The target is UPF0102 protein A3H28_01685, from unclassified Acidobacteriota.

Target sequence: MSGAVLRRQALPPAAQLGRDGEEAAYWHLREKGFIMVERNYRPAGSHTEIDLIGWDGATLVFVEVKTRGPQSPLFPEAAVDQEKERHLIAAAREYRRHAHRLSVPVRFDIVSVLASPGPAGTKMEHFRDAFRETTVAKTAR

Starting minibinder sequence: MIKFKLTLEHHGQRVTLYRDEDEKEGLFFSFDGVPEALTKKELRAVAENLAPALPERAEEILETYRRLIEAKEEAEQ

The two are predicted to dock like this:
């Protein structure tokens, strides 16, 4: 029996929208067969938070969740700027080091969540392998 | 020698949890690939994700989780 940890707290409306989107993405990935192991992971001393971490088969996947409210135009694009990309890769490497997962296949995904009040409800798009390190030999350490 | 083993099918893939008597941290999680030793957090996550998803196997999953977490805690002392 895992002890339930209440992570919800009163937040400003925009931050609550982000939390609701992350929750929706979490359950969506579980329904797709992911085994979700971490939420909101932040290495000590890092500005960077990884929204979700889970296993898609034998691949360890680090997921960025982007939530759009009804007031914002929805662009299904999943770009992450290069600086953010570096920070996410470094945070993921720190997770992998502590979890002894430096040798497993990894992937970085984006889940885009559109909160919609219409009949379609919340819509999600899952961009697998949305960004990668360069073609340089990143497996060498 | 494998002390115990639980194999499940989840979304068309085989998921195996087992302990090897000869390895100090032989708690493994496999998706048709090379297994890796599980952290306690990962073991908990596997149990929490899989038990509700496979209710006919839930008792087995939770009992396996309990046994493996106890073994891992003993190994860490």
């Amino acid at each position: 029996m895992s002890g339930a940890v209440l992570r919800r707290q009163a937040l400003p409306p925009a931050a609550q929208l982000g939390r609701d989107g992350e929750e929706a993405a979490y359950w969506h990935l579980r329904e797709k067969g992911f085994i979700m192991v971490e939420r909101n992971y932040r290495p000590a001393g890092s500005h960077t938070e990884i929204d979700l971490i889970g296993w898609d088969g034998a691949t360890l996947v680090f997921v960025e969740v982007k939530t759009r409210g009804p007031q914002s135009p929805l662009f299904p694009e999943a770009a992450v700027d290069q600086e953010k990309e570096r920070h996410l890769i470094a945070a993921a490497r720190e997770y992998r080091r502590h979890a002894h997962r430096l040798s497993v296949p990894v992937r970085f995904d984006i889940v885009s969540v559109l909160a919609s009040p219409g009949p379609a409800g919340t819509k999600m798009e899952h961009f697998r392998d949305a960004f990668r390190e360069t073609t340089v030999a990143k497996t060498a350490r | 020698m494998i002390k115990f083993k639980l194999t499940l099918e989840h979304h068309g893939q085989r998921v195996t949890l087992y302990r090897d008597e000869d390895e100090k941290e032989g708690l493994f999680f496999s998706f048709d690939g090379v297994p890796e030793a599980l952290t306690k957090k990962e073991l908990r996550a596997v149990a929490e994700n899989l038990a509700p998803a496979l209710p006919e196997r839930a008792e087995e999953i939770l009992e396996t989780y309990r046994r493996l977490i106890e073994a891992k805690e003993e190994a860490e002392q």

All structures and binding outcomes here are predictions from a modelled interface, not measurements.

The first design carries P52D in helix 1 of the binder, where the proline only grazes target R30. The substitution is predicted to stabilize the complex, and this design becomes the reference. D52 rests against R30 and forms a salt bridge with it. Elsewhere, binder E36 gains contact with target W55, while binder E48 loses its backbone hydrogen bond to R30. Pairing a carboxylate with the arginine is the likely benefit, although removing a proline may also help the helix.

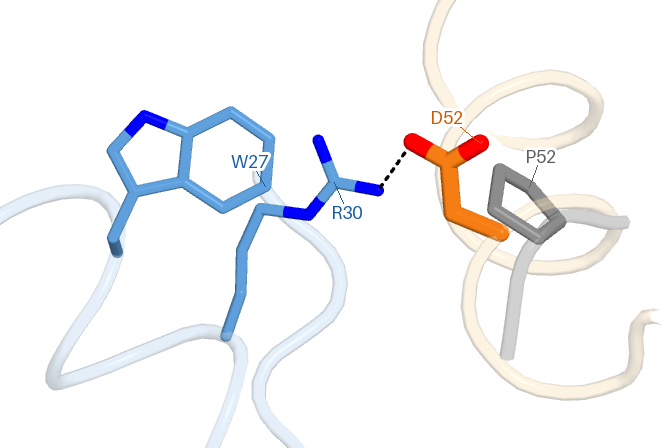
P52D beside target W27 and R30, with the old side chain in gray, the new one in orange and target residues in blue. In every panel, a dashed line is a polar contact in that particular model; the discussion ignores those that don't recur across predictions.

H11L changes a binder loop histidine that lies against target K32 and G33. The predicted effect is strongly damaging, so the histidine stays. Leucine still meets G33 but no longer reaches K32. This site at the end of a target helix probably suits the flat, polar imidazole ring better than a branched hydrocarbon.

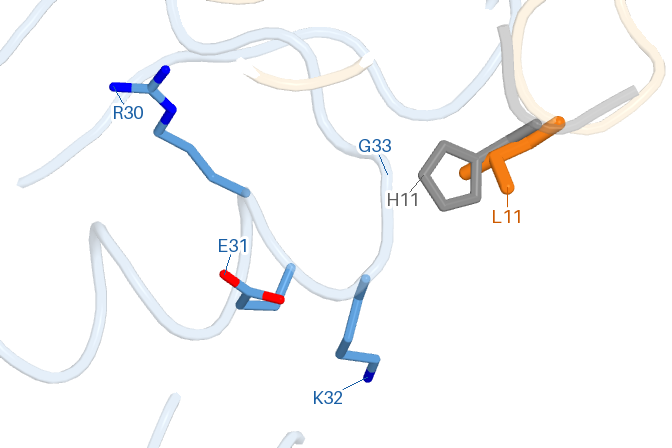
H11L with target R30, E31, K32 and G33.

In binder helix 1, A45D replaces an alanine whose methyl group touches target V37. It is predicted to destabilize the complex severely and is not kept. The variant cannot be placed reliably on the target, so its contacts are unknown. Judging from the reference, aspartate would bring extra bulk and a charge into a close hydrophobic contact.

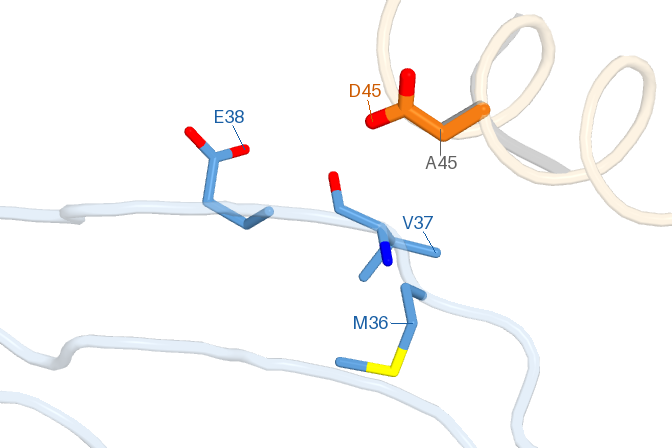
A45D laid onto the earlier design's pose, with target M36, V37 and E38.

N49A lies one turn along the same helix. The asparagine hydrogen-bonds to target R30 and the backbone of M36, and sits against both residues and I35. The design is predicted to be far less stable as a complex than the reference, which stands. No dependable binding arrangement emerges, but a methyl group cannot make the amide's hydrogen bonds, and their loss is the probable cause.

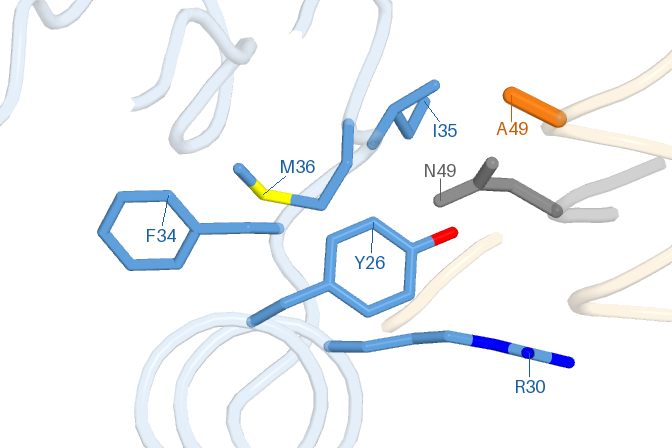
N49A with target Y26, R30, F34, I35 and M36.

N49D exchanges that same amide, with its bonds to target R30 and M36, for a carboxylate of similar size. The substitution is predicted to be highly damaging, and N49 is retained. The bound geometry is again uncertain. Aspartate can accept hydrogen bonds but cannot donate one to a backbone carbonyl, so the two substitutions together suggest that this position needs the amide's donor as well as its shape.

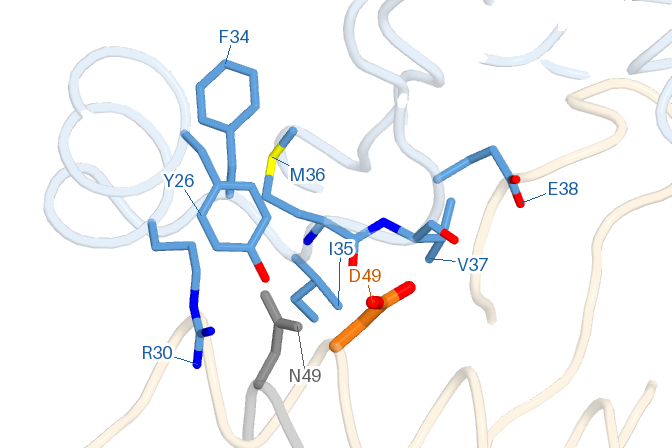
N49D laid onto the earlier design's pose, with target Y26, R30, F34, I35, M36, V37 and E38.

The next design introduces L62E in binder helix 2, where the leucine has no persistent contact with the target. It is predicted to be advantageous, making P52D+L62E the reference. E62 now touches target L6, as do binder A47 and E48, and binder D52 hydrogen-bonds to the backbone of target Q9. Binder N49 loses its packing against target M36. The added negative charge may help the target's N-terminal segment, which includes R7 and R8, settle against the binder helices, although E62 shows no salt bridge of its own.

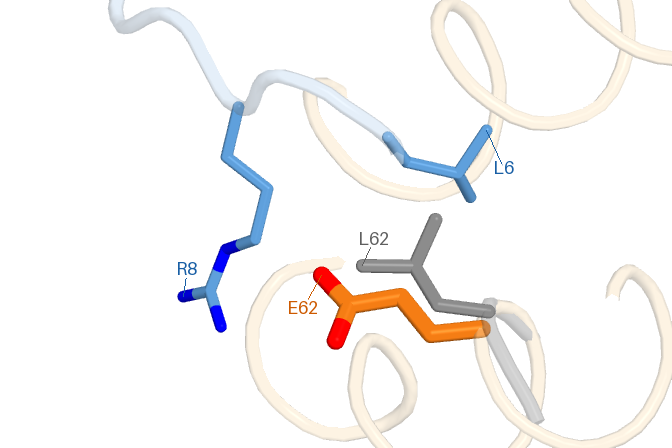
L62E with the old binder laid onto the new pose, beside target L6 and R8.

F29I, in binder strand 3, replaces a phenylalanine that leans on target W55. The change is predicted to stabilize the complex, and the reference becomes P52D+L62E+F29I. Isoleucine makes no lasting contact with the target, so the contacts do not explain the gain. One possibility is that a β-branched residue, which generally favors strands, supports the binder's sheet.

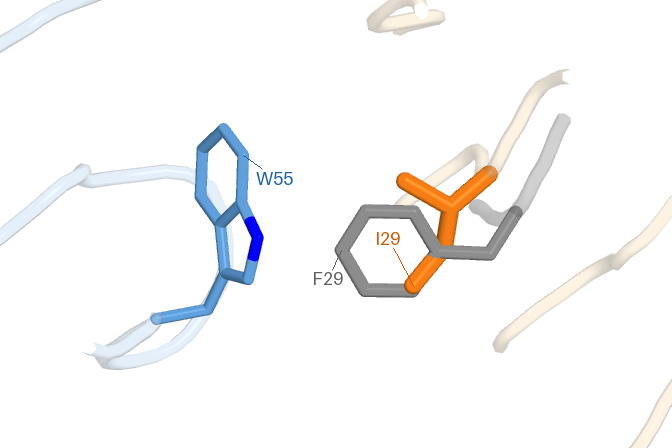
F29I beside target W55.

F28L alters the neighboring binder residue, a phenylalanine that does not consistently touch the target. Leucine is predicted to be tolerated, with essentially no change in stability, and the reference keeps F28. The new side chain also stays off the target, while binder F31 loses contact with target I35. The aromatic ring at position 28 appears to add little to the interface.

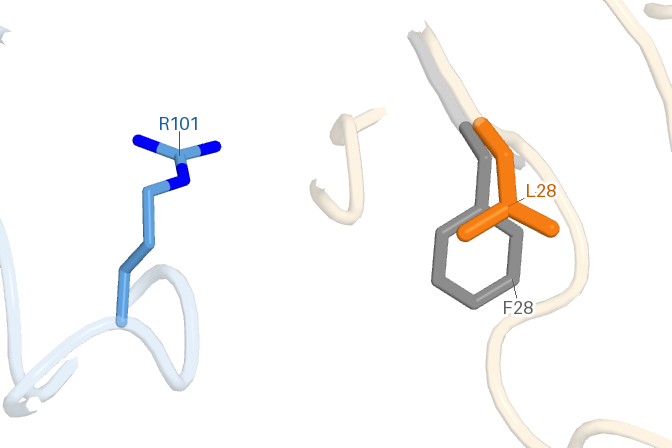
F28L with target R101.

E62K reverses the charge of the binder glutamate that rests on target L6. It is predicted to destabilize the complex, so E62 remains. Lysine finds no steady partner, binder A47 and E48 both lose L6, and E48 loses a hydrogen bond to the backbone of target R7. Repulsion from target R7 and R8 is a plausible cause. Of leucine, glutamate and lysine at this position, only the acidic residue engages that segment.

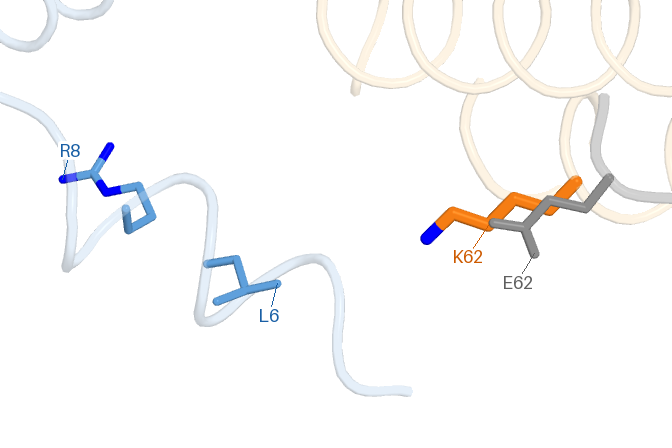
E62K with target L6 and R8.

In binder strand 3, F31T replaces a ring that spans target I35, W55, G57 and A58. A large destabilization is predicted, and the reference is unchanged. Of those partners, threonine keeps only G57. It is probably too short and too polar to cover the hydrophobic surface that I35 and W55 present on the target's sheet.

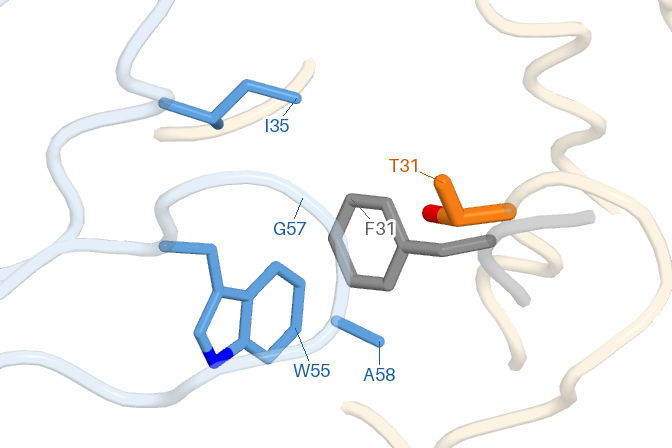
F31T with target I35, W55, G57 and A58.

E42D shortens an acidic side chain in binder helix 1 that hydrogen-bonds to target Y95 in the reference. The substitution is predicted to be damaging and is not carried forward. D42 forms a salt bridge with target R101 in place of the bond to Y95, and binder E48 stops packing against target R7. Glutamate's extra methylene may be needed to reach the tyrosine, and the new ion pair apparently does not make up for the losses.

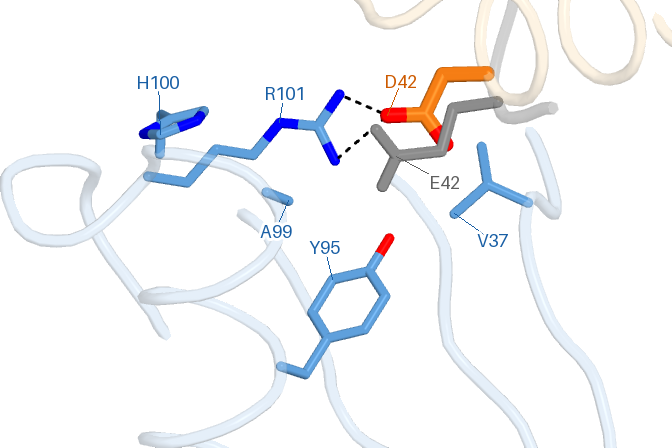
E42D with target V37, Y95, A99, H100 and R101.

H11Q returns to the binder loop, where the histidine touches target G33 in the current reference. Glutamine is predicted to destabilize the complex, and H11 stays. The G33 contact survives, binder Q13 gains a hydrogen bond to the backbone of target A58, and binder E48 gains a backbone hydrogen bond to target R30. However, binder F31, A45 and E48 lose their packing against target I35, V37 and L6, respectively. Without the ring, the binder may sit a little differently, trading hydrophobic contact for less useful polar bonds.

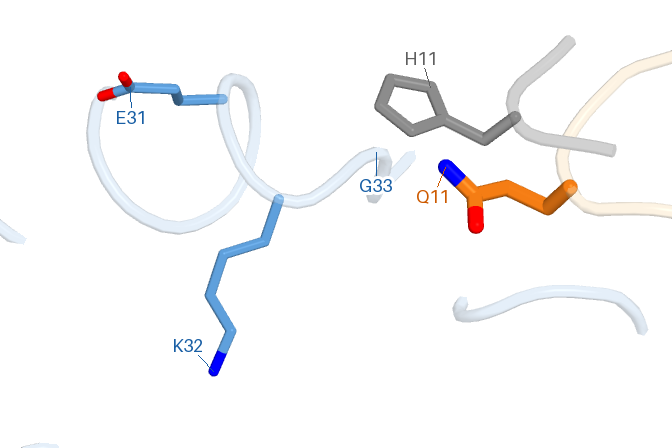
H11Q with target E31, K32 and G33.

A45V adds two methyl groups to the binder alanine facing target V37. It is predicted to be severely damaging, and the alanine is retained. Valine still touches V37, so the contacts alone do not account for the penalty. Taken with A45D, the result suggests that there is little room here even for a nonpolar group. Both replacements also favor helices less than alanine does.

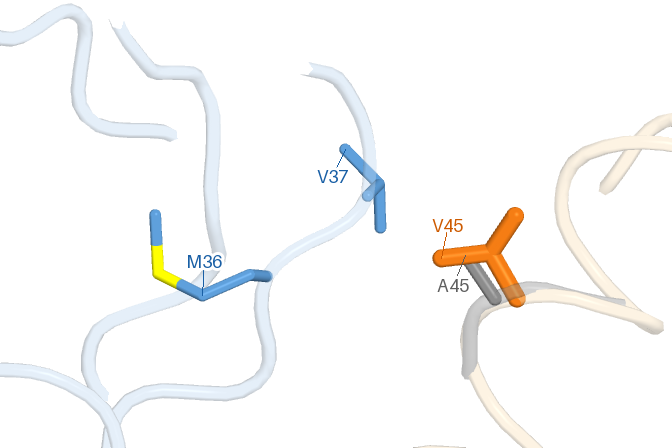
A45V beside target M36 and V37.

With H11E, an acidic residue takes the place of the binder histidine next to target G33. The design is predicted to destabilize the complex greatly and is set aside. E11 keeps the G33 contact, but binder A47 and E48 lose target L6, and E48 loses its hydrogen bond to the backbone of target R7. Leucine, glutamine and glutamate all reach G33 without matching histidine, which points to the ring's particular shape and polarity. Nearby target E31 may also disfavor a negative charge.

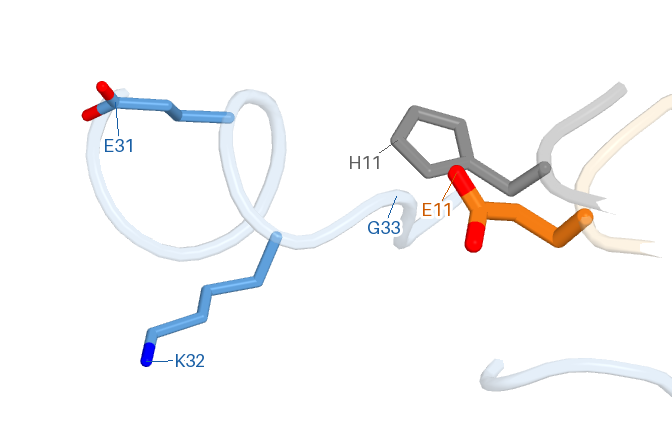
H11E with target E31, K32 and G33.

K41R changes the lysine in binder helix 1 that forms a salt bridge with target E38. The substitution is predicted to be tolerated but brings no clear advantage, so the reference keeps K41. Arginine makes the same salt bridge, suggesting that either positively charged group can serve here.

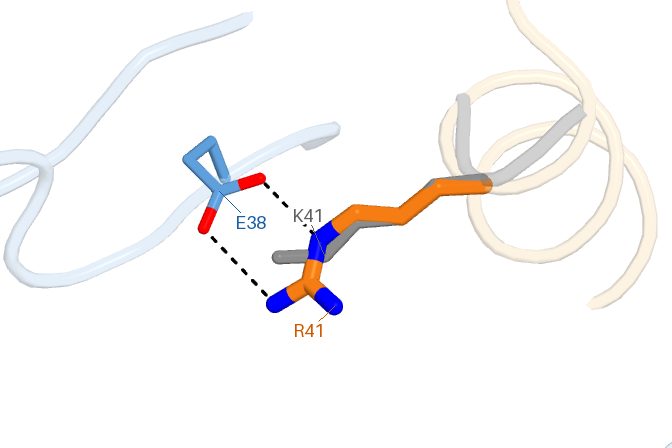
K41R beside target E38.

F31V puts a branched, nonpolar side chain in place of the binder ring that covers target I35, W55, G57 and A58. It is predicted to be very damaging, and F31 remains. Valine holds on to the loop residues G57 and A58 but loses I35 and W55. Since threonine loses the same pair, hydrophobic character alone seems insufficient, and the site probably needs the reach and broad face of the ring.

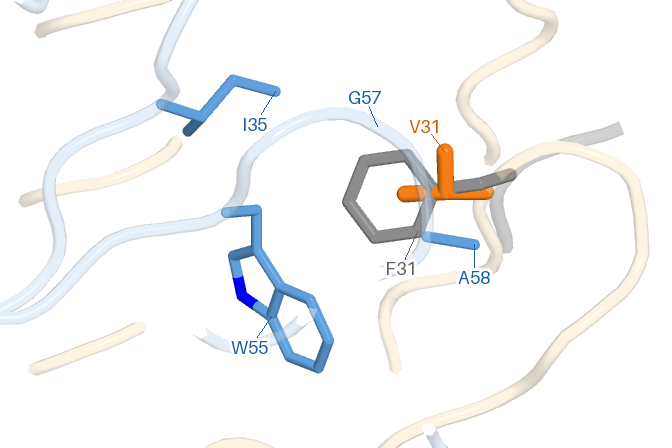
F31V with target I35, W55, G57 and A58.

The best design overall is P52D+L62E+F29I. It is predicted to form a much more stable complex than the starting binder, and its interface is modelled with confidence.

Its sequence: MIKFKLTLEHHGQRVTLYRDEDEKEGLFISFDGVPEALTKKELRAVAENLADALPERAEEIEETYRRLIEAKEEAEQ

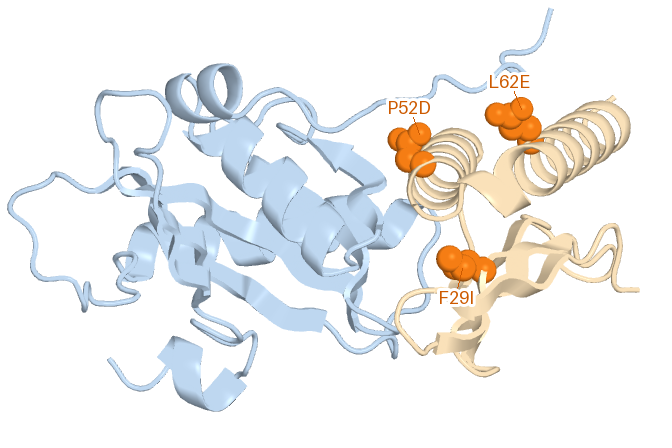
The whole final complex, with the target in pale blue, the binder in pale orange and the side chains changed by P52D+L62E+F29I as orange spheres.

The predictions favor a binder that covers the target's hydrophobic strand residues I35, V37 and W55 with closely fitting side chains. That means a large aromatic residue at binder position 31, as phenylalanine provides, and a small alanine at 45 opposite target V37. Beside them, asparagine at 49 bonds to target R30 and the M36 backbone, and histidine is the best residue tried at 11, against target G33. Isoleucine is preferred to phenylalanine at binder position 29, although it makes no steady contact.

Around this center, the predictions favor acidic residues toward the target's arginines and N-terminal segment. In the best design, binder D52 forms salt bridges with target R8 and R30, while binder E62 joins A47, E48 and Y65 around target L6. Binder position 42 favors glutamate, which reaches target Y95, and position 41 accepts lysine or arginine opposite target E38. The binder changes to avoid are a smaller side chain at 31, added bulk at 45, loss of the amide at 49, replacement of the histidine at 11, a shorter acid at 42 and a positive charge at 62.